# Antibody Fv variants against translation initiation factor IF-1

The target was translation initiation factor IF-1, a small protein that helps bacterial ribosomes begin protein synthesis. The site spanned several strands, the adjoining loops and a little helix, and mixed hydrophobic, polar and charged side chains.

Target sequence: MNAFTAEGTVTDCLRSATFRVELTNGHTVLAHLSGRVRKNYIKVMLGDRVQVELSPYDLTKGRITYRFRT

Starting Fv: VH: EVQLVESGGGLVQPGGSLRLSCAASGFTVSDYLMNWVRQAPGKGLEWVGQIKPKWLSSTTHYAESVKGRFTISRDDSKNSLYLQMNSLKTEDTAVYYCARHAWFKDYDYYYWGQGTTVTVSS VL: DIVMTQTPLSLSVTPGQPASISCKSSQSVEYEGVFTSLNWVLQKPGQSPQRLIYEASIRDSGVPDRFSGSGSGTDFTLKISRVEAEDVGVYYCMQEYEPPTFGQGTKLEIK

Here is the predicted structure of the unmutated complex.
Amino acid sequence: MNAFTAEGTVTDCLRSATFRVELTNGHTVLAHLSGRVRKNYIKVMLGDRVQVELSPYDLTKGRITYRFRT
Amino acid sequence: EVQLVESGGGLVQPGGSLRLSCAASGFTVSDYLMNWVRQAPGKGLEWVGQIKPKWLSSTTHYAESVKGRFTISRDDSKNSLYLQMNSLKTEDTAVYYCARHAWFKDYDYYYWGQGTTVTVSS
Amino acid sequence: DIVMTQTPLSLSVTPGQPASISCKSSQSVEYEGVFTSLNWVLQKPGQSPQRLIYEASIRDSGVPDRFSGSGSGTDFTLKISRVEAEDVGVYYCMQEYEPPTFGQGTKLEIK
Repeated sequence: MNAFTAEGTVTDCLRSATFRVELTNGHTVLAHLSGRVRKNYIKVMLGDRVQVELSPYDLTKGRITYRFRT
Repeated sequence: EVQLVESGGGLVQPGGSLRLSCAASGFTVSDYLMNWVRQAPGKGLEWVGQIKPKWLSSTTHYAESVKGRFTISRDDSKNSLYLQMNSLKTEDTAVYYCARHAWFKDYDYYYWGQGTTVTVSS
Repeated sequence: DIVMTQTPLSLSVTPGQPASISCKSSQSVEYEGVFTSLNWVLQKPGQSPQRLIYEASIRDSGVPDRFSGSGSGTDFTLKISRVEAEDVGVYYCMQEYEPPTFGQGTKLEIK
């Protein structure tokens, strides 16, 4: 098991396409865009709902793999 | 205020078993990634293993040097973390710390307990 | 396992002078090429360890600004701009990109 998936909301947009994401459980992580999201030119903005894959050894780090519409 | 207090250390013969406890206060232990880290006398720090938060199914992972011999568990009703050590070897002699990994929040510190000493000797 | 190698292993510094500690990893500790899973930890004499720096360069709250971390990939440095008596202890680098591993430690002493 090398990835844990969670949902959250973007609460801050940082430099270099990185983001603060508040997970539905209330915890905050740092996330960057996955290669797939970047290749598909998906823009992630403040307030977007996203899916994040978390690092298994440092749960404060992850990558955004999906942006939910609406 | 956050505290972590380890206990259960002592002298044990090679091949023996020992259970360490880590009593947590000031936070809910099942919400955090918790680590065990050890330090042999006069040596550096060595990660032993971890247990994930409850919402990540409390999965565990271990250093290769202890895999199959050590087991990490958590009792949510007592807000406590445990390290069961079996088939102990002289190289397991160390001070054992429990540690709480921080979440990425303002002022959410990575906390360490004071440690408990395990001596494995004939 | 990722091997973390620190140099020097011992350092004796006059108060007020700078100190520098190098940490090299056997492979990259960059998560997805973006985040650096590199921490600096201090263990003062007779005390439990405490984290000083995470993400290679971000100071934990309450850590004086005379401490700074830098580096990327496999080469990292901790600097203390002006060493004080309370800085005595053993400094470890530690990676969390894979199962965590620590450097051997660098003992800082005042002369």

The structures and the direction of every change in binding came from computation, and none was checked by experiment. Binder residues are marked HC (heavy chain) or LC (light chain), and unmarked residues belong to the target. Numbering is sequential along each chain and follows no antibody scheme. Each mutant was compared with the parent, meaning the best design up to that point.

1. The predicted effect of HC L33F with LC F35Y on binding was negative. In the parent, HC L33 lay against L59, while LC F35 sat among T18, L30, A31, H32 and K61. The mutant could not be placed reliably on the target. Both side chains grew, so crowding was plausible, but neither mutation could be singled out. The starting design remained the parent.

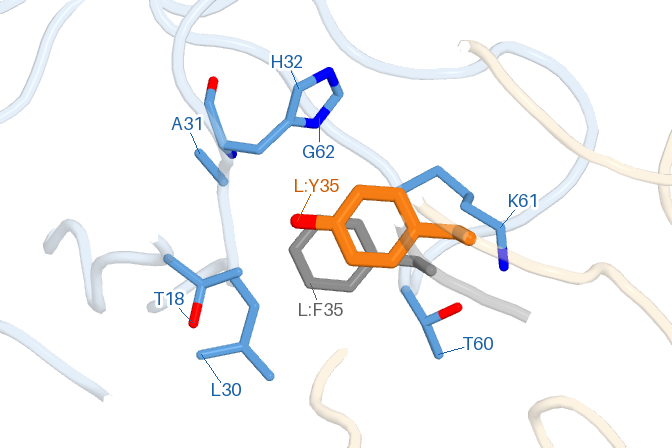
LC F35Y near T18, L30, A31, H32 and K61, with the old side chain gray, the new one orange and target residues blue. Throughout, dashed lines are the polar contacts of just the one model drawn; the description keeps to bonds found in a majority of the models.

2. LC E96L: no appreciable change in predicted binding. In CDR-L3, LC E96 had placed its negative charge near that of D58, and leucine packed against D58 instead. HC Y32 gained contact with H27, but packing was lost between HC K52 and P56 and between LC Y31 and H32. These losses may have offset any relief from repulsion. The mutation was not kept.

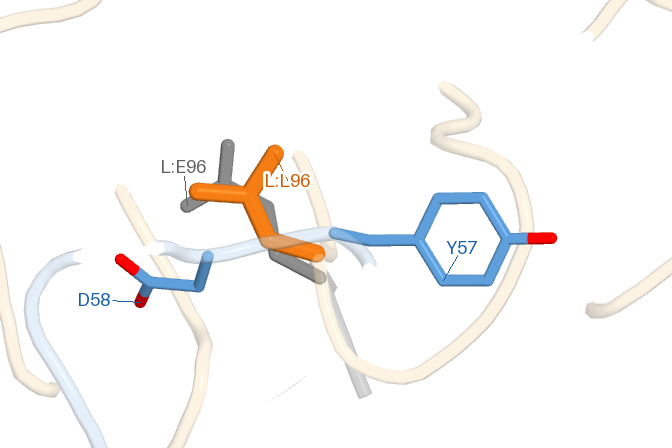
LC E96L beside target Y57 and D58.

3. The HC L33Y, LC F35I variant, set against the parent, was predicted to be a far weaker binder. It gave no trustworthy model of the complex. Tyrosine may have been too bulky beside L59, or branched isoleucine may have failed to cover the patch around L30 and H32 as the flat ring had. Both mutations were dropped.

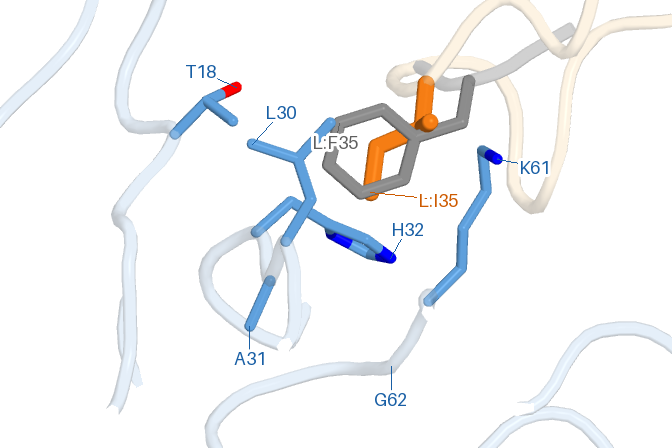
LC F35I with target T18, L30, A31, H32 and K61.

4. The computed verdict on HC W103Q with HC F104D was beneficial. In CDR-H3, HC W103 had hydrogen-bonded to H27 and rested on H27 and L59, which glutamine only grazed. HC F104 had lain across R20, T28, L30 and T60, with a main-chain bond to T28; aspartate hydrogen-bonded to H27 and the T28 backbone. HC W55 also gained packing and a hydrogen bond with H27. This rearranged polar network may have outweighed the lost aromatic packing, although neither mutation could be credited alone. Both were carried forward.

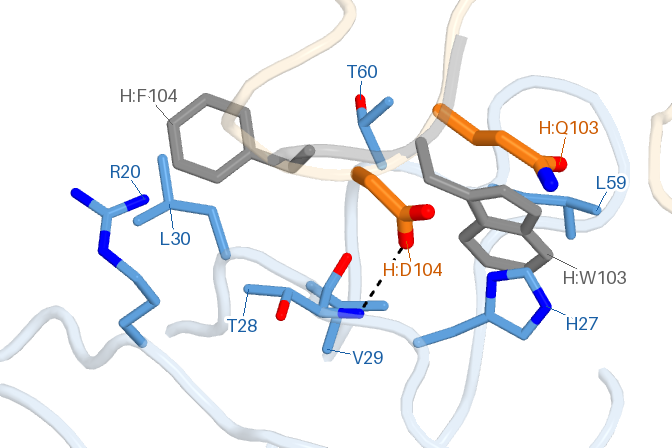
HC W103Q and HC F104D near target R20, H27, T28, L30, L59 and T60.

5. The modelled effect of LC P99W on binding was negative. Like the proline, tryptophan touched Y57, and it also reached M1. However, HC L33 and HC Q50 lost their hold on Y57, and HC L56 parted from L54. The large ring probably disturbed the way the two chains enclosed Y57. The proline stayed.

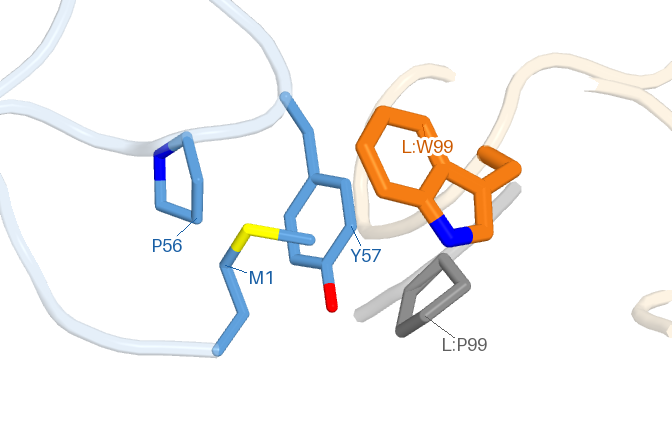
LC P99W with target M1, P56 and Y57.

6. LC E32D with LC P99Y: a far worse binder, by prediction. LC E32 had reached the G35 backbone and formed salt bridges with R38 and R63. The shorter aspartate kept the R63 bridge and hydrogen-bonded to H32, but missed G35 and R38. LC Y99 still touched Y57, yet the same heavy-chain contacts disappeared as with LC P99W. Gains elsewhere, including a salt bridge from HC D106 to R20, did not compensate. Either shorter reach or added bulk could have contributed, and neither mutation was kept.

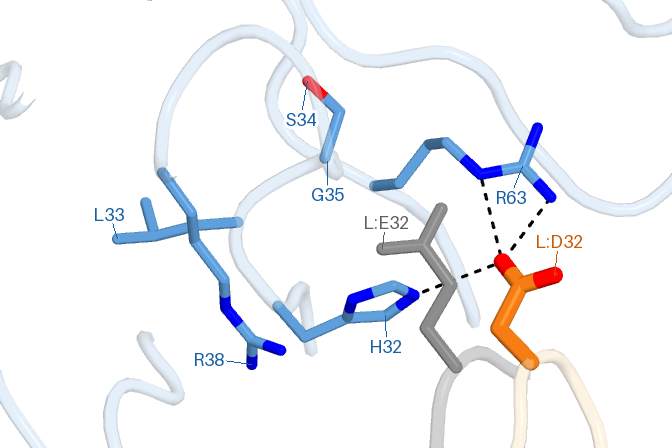
LC E32D near target H32, G35, R38 and R63.

7. Compared with the parent, the HC D104E, LC E96L variant was expected to bind far more weakly. HC E104 held T28 through a main-chain bond but lost H27, while LC L96 again packed on D58. HC L33 and HC H101 lost contacts with Y57, and LC E32 lost its bond to G35. LC E96L had been neutral alone, which cast suspicion on HC D104E, though that test had used a different parent. Both were discarded.

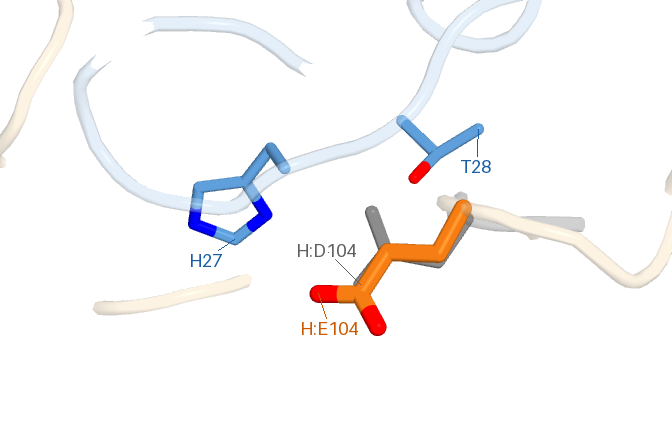
HC D104E beside target H27 and T28.

8. The computed verdict on HC D104Q was inconsequential. Glutamine gave up the aspartate's hydrogen bonds to H27 and T28 and settled against T28, V29 and T60, apparently an even trade. Neither a negative charge nor the H27 bond therefore seemed essential here, and extra length alone could not explain the preceding result. Aspartate was retained.

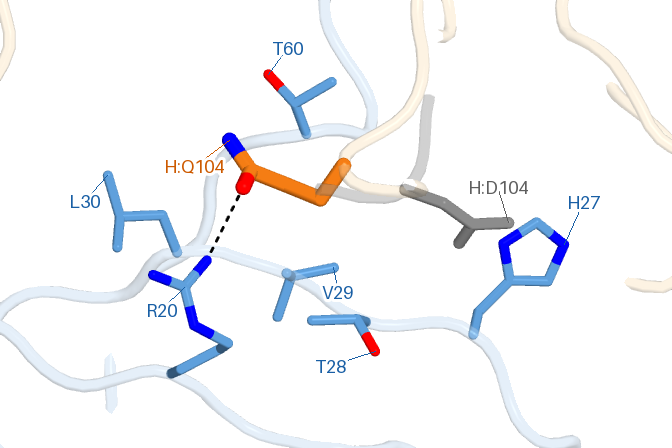
HC D104Q with target H27, T28, V29 and T60.

9. The predicted effect of HC L56V with HC A102Y was strongly negative. HC L56, in CDR-H2, had contacted a hydrophobic cluster of F4, L54 and L59, while HC A102 had only brushed T60. No dependable binding arrangement emerged for the mutant. Valine may have fallen short of the cluster, or tyrosine may have lacked room in CDR-H3. The parent was unchanged.

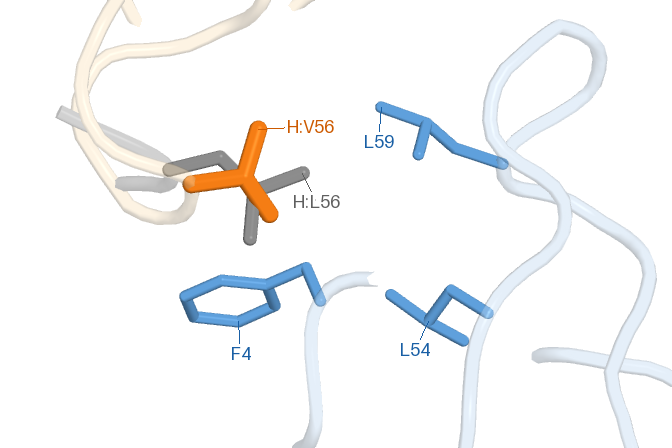
HC L56V near target F4, L54 and L59.

10. LC S37F: a better predicted binder. This CDR-L1 serine had made no consistent contact with the target, whereas phenylalanine packed against S55, D58 and K61. Nearby, LC Y31 exchanged its hydrogen bond with S55 for bonding and packing with R63. The ring probably filled unused space, since even polar and charged residues offer carbon atoms to pack against. This mutant became the parent.

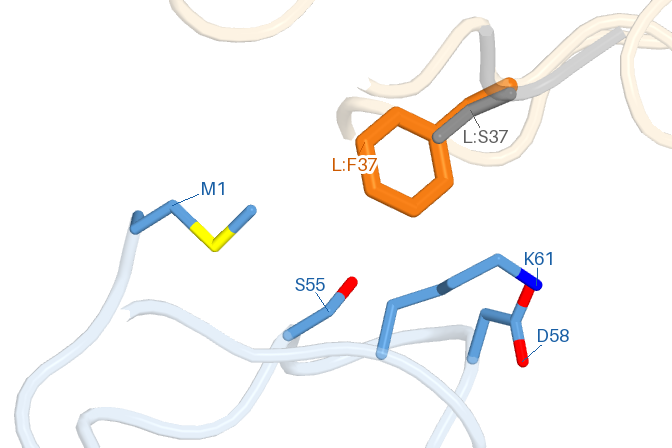
LC S37F with target S55, D58 and K61.

11. Set against the parent, the HC Q50W variant was modelled as a much weaker binder. HC Q50 had been one of several residues surrounding Y57. The mutant's position on the target was uncertain, so its contacts could not explain the result, but a rigid double ring probably did not fit in that close space. Glutamine stayed.

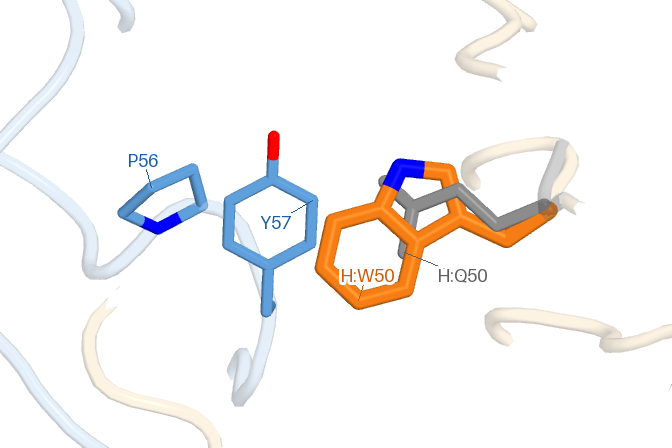
HC Q50W laid onto the parent's pose, beside target P56 and Y57.

12. For LC Y31D, the predicted verdict was beneficial. The tyrosine had touched M1, H32 and R63 and hydrogen-bonded to R63. Aspartate stayed against R63, formed a salt bridge with it and hydrogen-bonded to H32, while LC E32 lost its own bond to H32. A second acid beside the positively charged arginine was apparently worth more than the ring's packing. The mutation was carried forward.

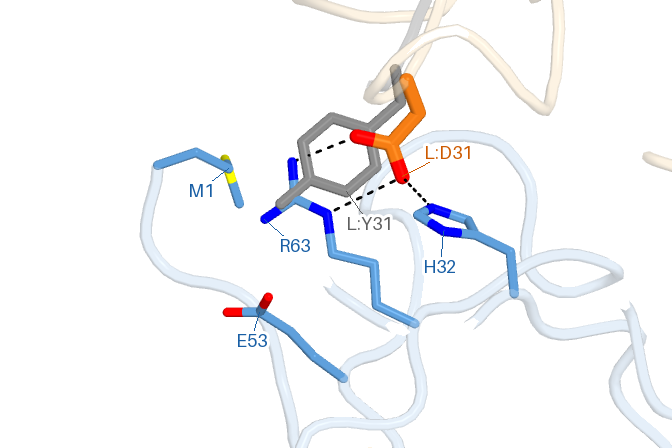
LC Y31D near target M1, H32 and R63.

13. The computed effect of LC F37Y on binding was neutral. Tyrosine met S55, D58 and K61 just as phenylalanine had, and its hydroxyl added no hydrogen bond to the target. This suggested that the ring was the useful part. Phenylalanine was kept.

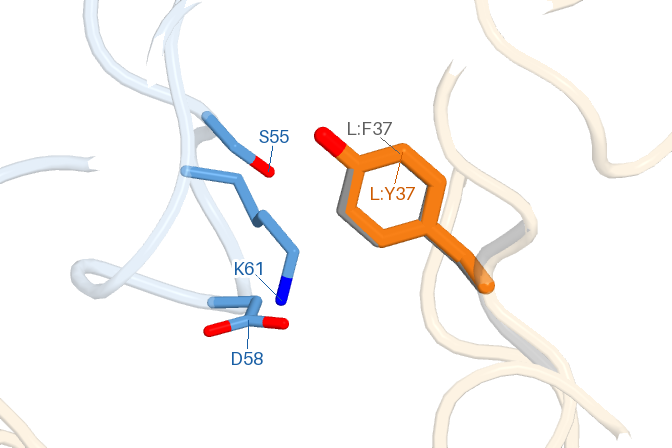
LC F37Y beside target S55, D58 and K61.

14. LC P100W: a much worse binder in the prediction. Proline's packing on Y57 gave way to a hydrogen bond with the Y57 backbone, and HC H101 lost its own bond to that backbone. New contacts, including HC H61 with Y57 and HC Q103 with H27, did not make up the difference. Replacing a compact, loop-stiffening residue probably reshaped the pocket around Y57. The mutation was dropped.

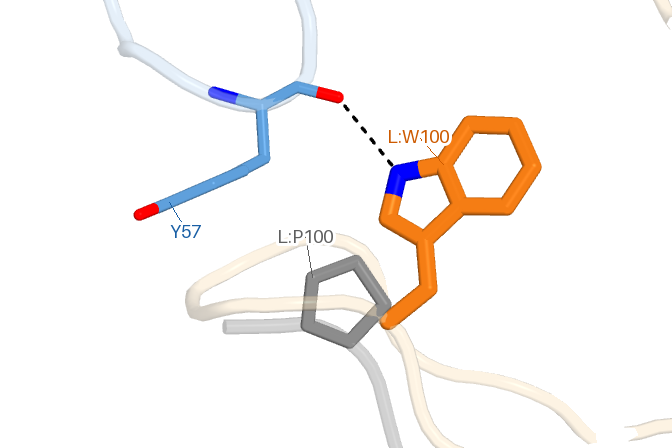
LC P100W with target Y57.

15. The HC P53Q variant was predicted to bind more weakly than the parent. The CDR-H2 proline had rested on L59, which glutamine scarcely reached. HC L33 and HC H101 also lost contacts with Y57, and HC K105 no longer packed on R20. Proline may have supplied both a nonpolar surface and a favorable loop shape, and it was retained.

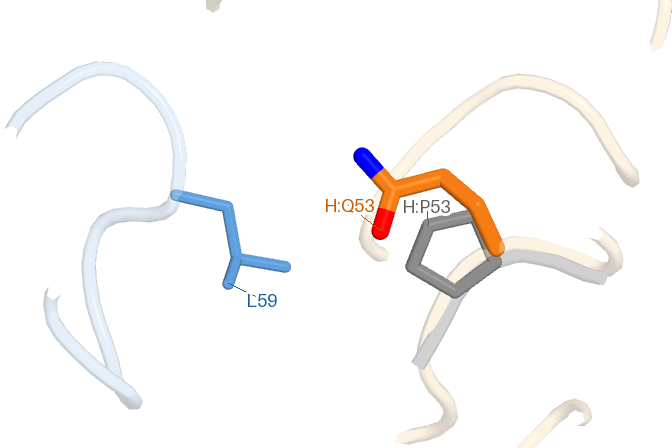
HC P53Q beside target L59.

The best design overall was mutant 12, carrying HC W103Q, HC F104D, LC Y31D and LC S37F. It was predicted to bind far better than the starting Fv, and its interface was modelled with confidence.

Final Fv: VH: EVQLVESGGGLVQPGGSLRLSCAASGFTVSDYLMNWVRQAPGKGLEWVGQIKPKWLSSTTHYAESVKGRFTISRDDSKNSLYLQMNSLKTEDTAVYYCARHAQDKDYDYYYWGQGTTVTVSS VL: DIVMTQTPLSLSVTPGQPASISCKSSQSVEDEGVFTFLNWVLQKPGQSPQRLIYEASIRDSGVPDRFSGSGSGTDFTLKISRVEAEDVGVYYCMQEYEPPTFGQGTKLEIK

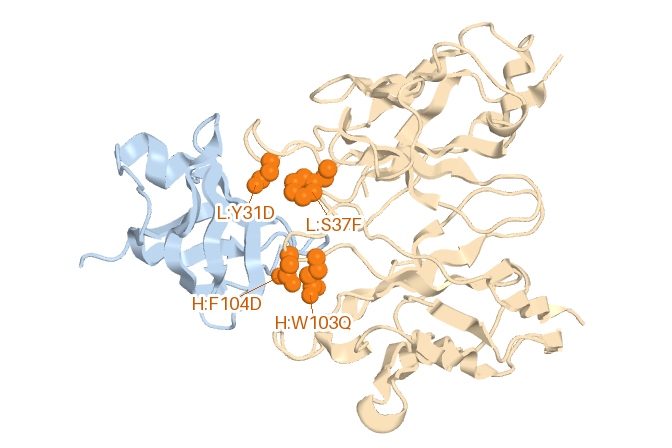
The final complex, with IF-1 pale blue, the Fv pale orange and side chains that differ from the start as orange spheres.

The predictions favored a close fit around the target loop bearing Y57 and L59. HC L33, HC Q50, LC P99 and LC P100 helped enclose Y57, while nonpolar HC L33, HC P53 and HC L56 met L59. At H27 and T28, they favored HC Q103 together with aspartate or glutamine at HC 104 over the original aromatic pair, with HC W55 also engaging H27. In CDR-L1, the preferred arrangement had acidic LC D31 and LC E32 facing H32 and R63, LC F35 on the patch around L30, and phenylalanine or tyrosine at LC 37.

The computed results argued most directly against tryptophan at HC 50, LC 99 or LC 100, and against glutamine at HC 53. The mutations at HC 33, HC 56, HC 102, LC 32 and LC 35, along with HC D104E and LC P99Y, were tested only in pairs, so their individual costs remained uncertain. Overall, added bulk was predicted to help where a small residue had not reached the target, and to hurt where the Fv already enclosed Y57.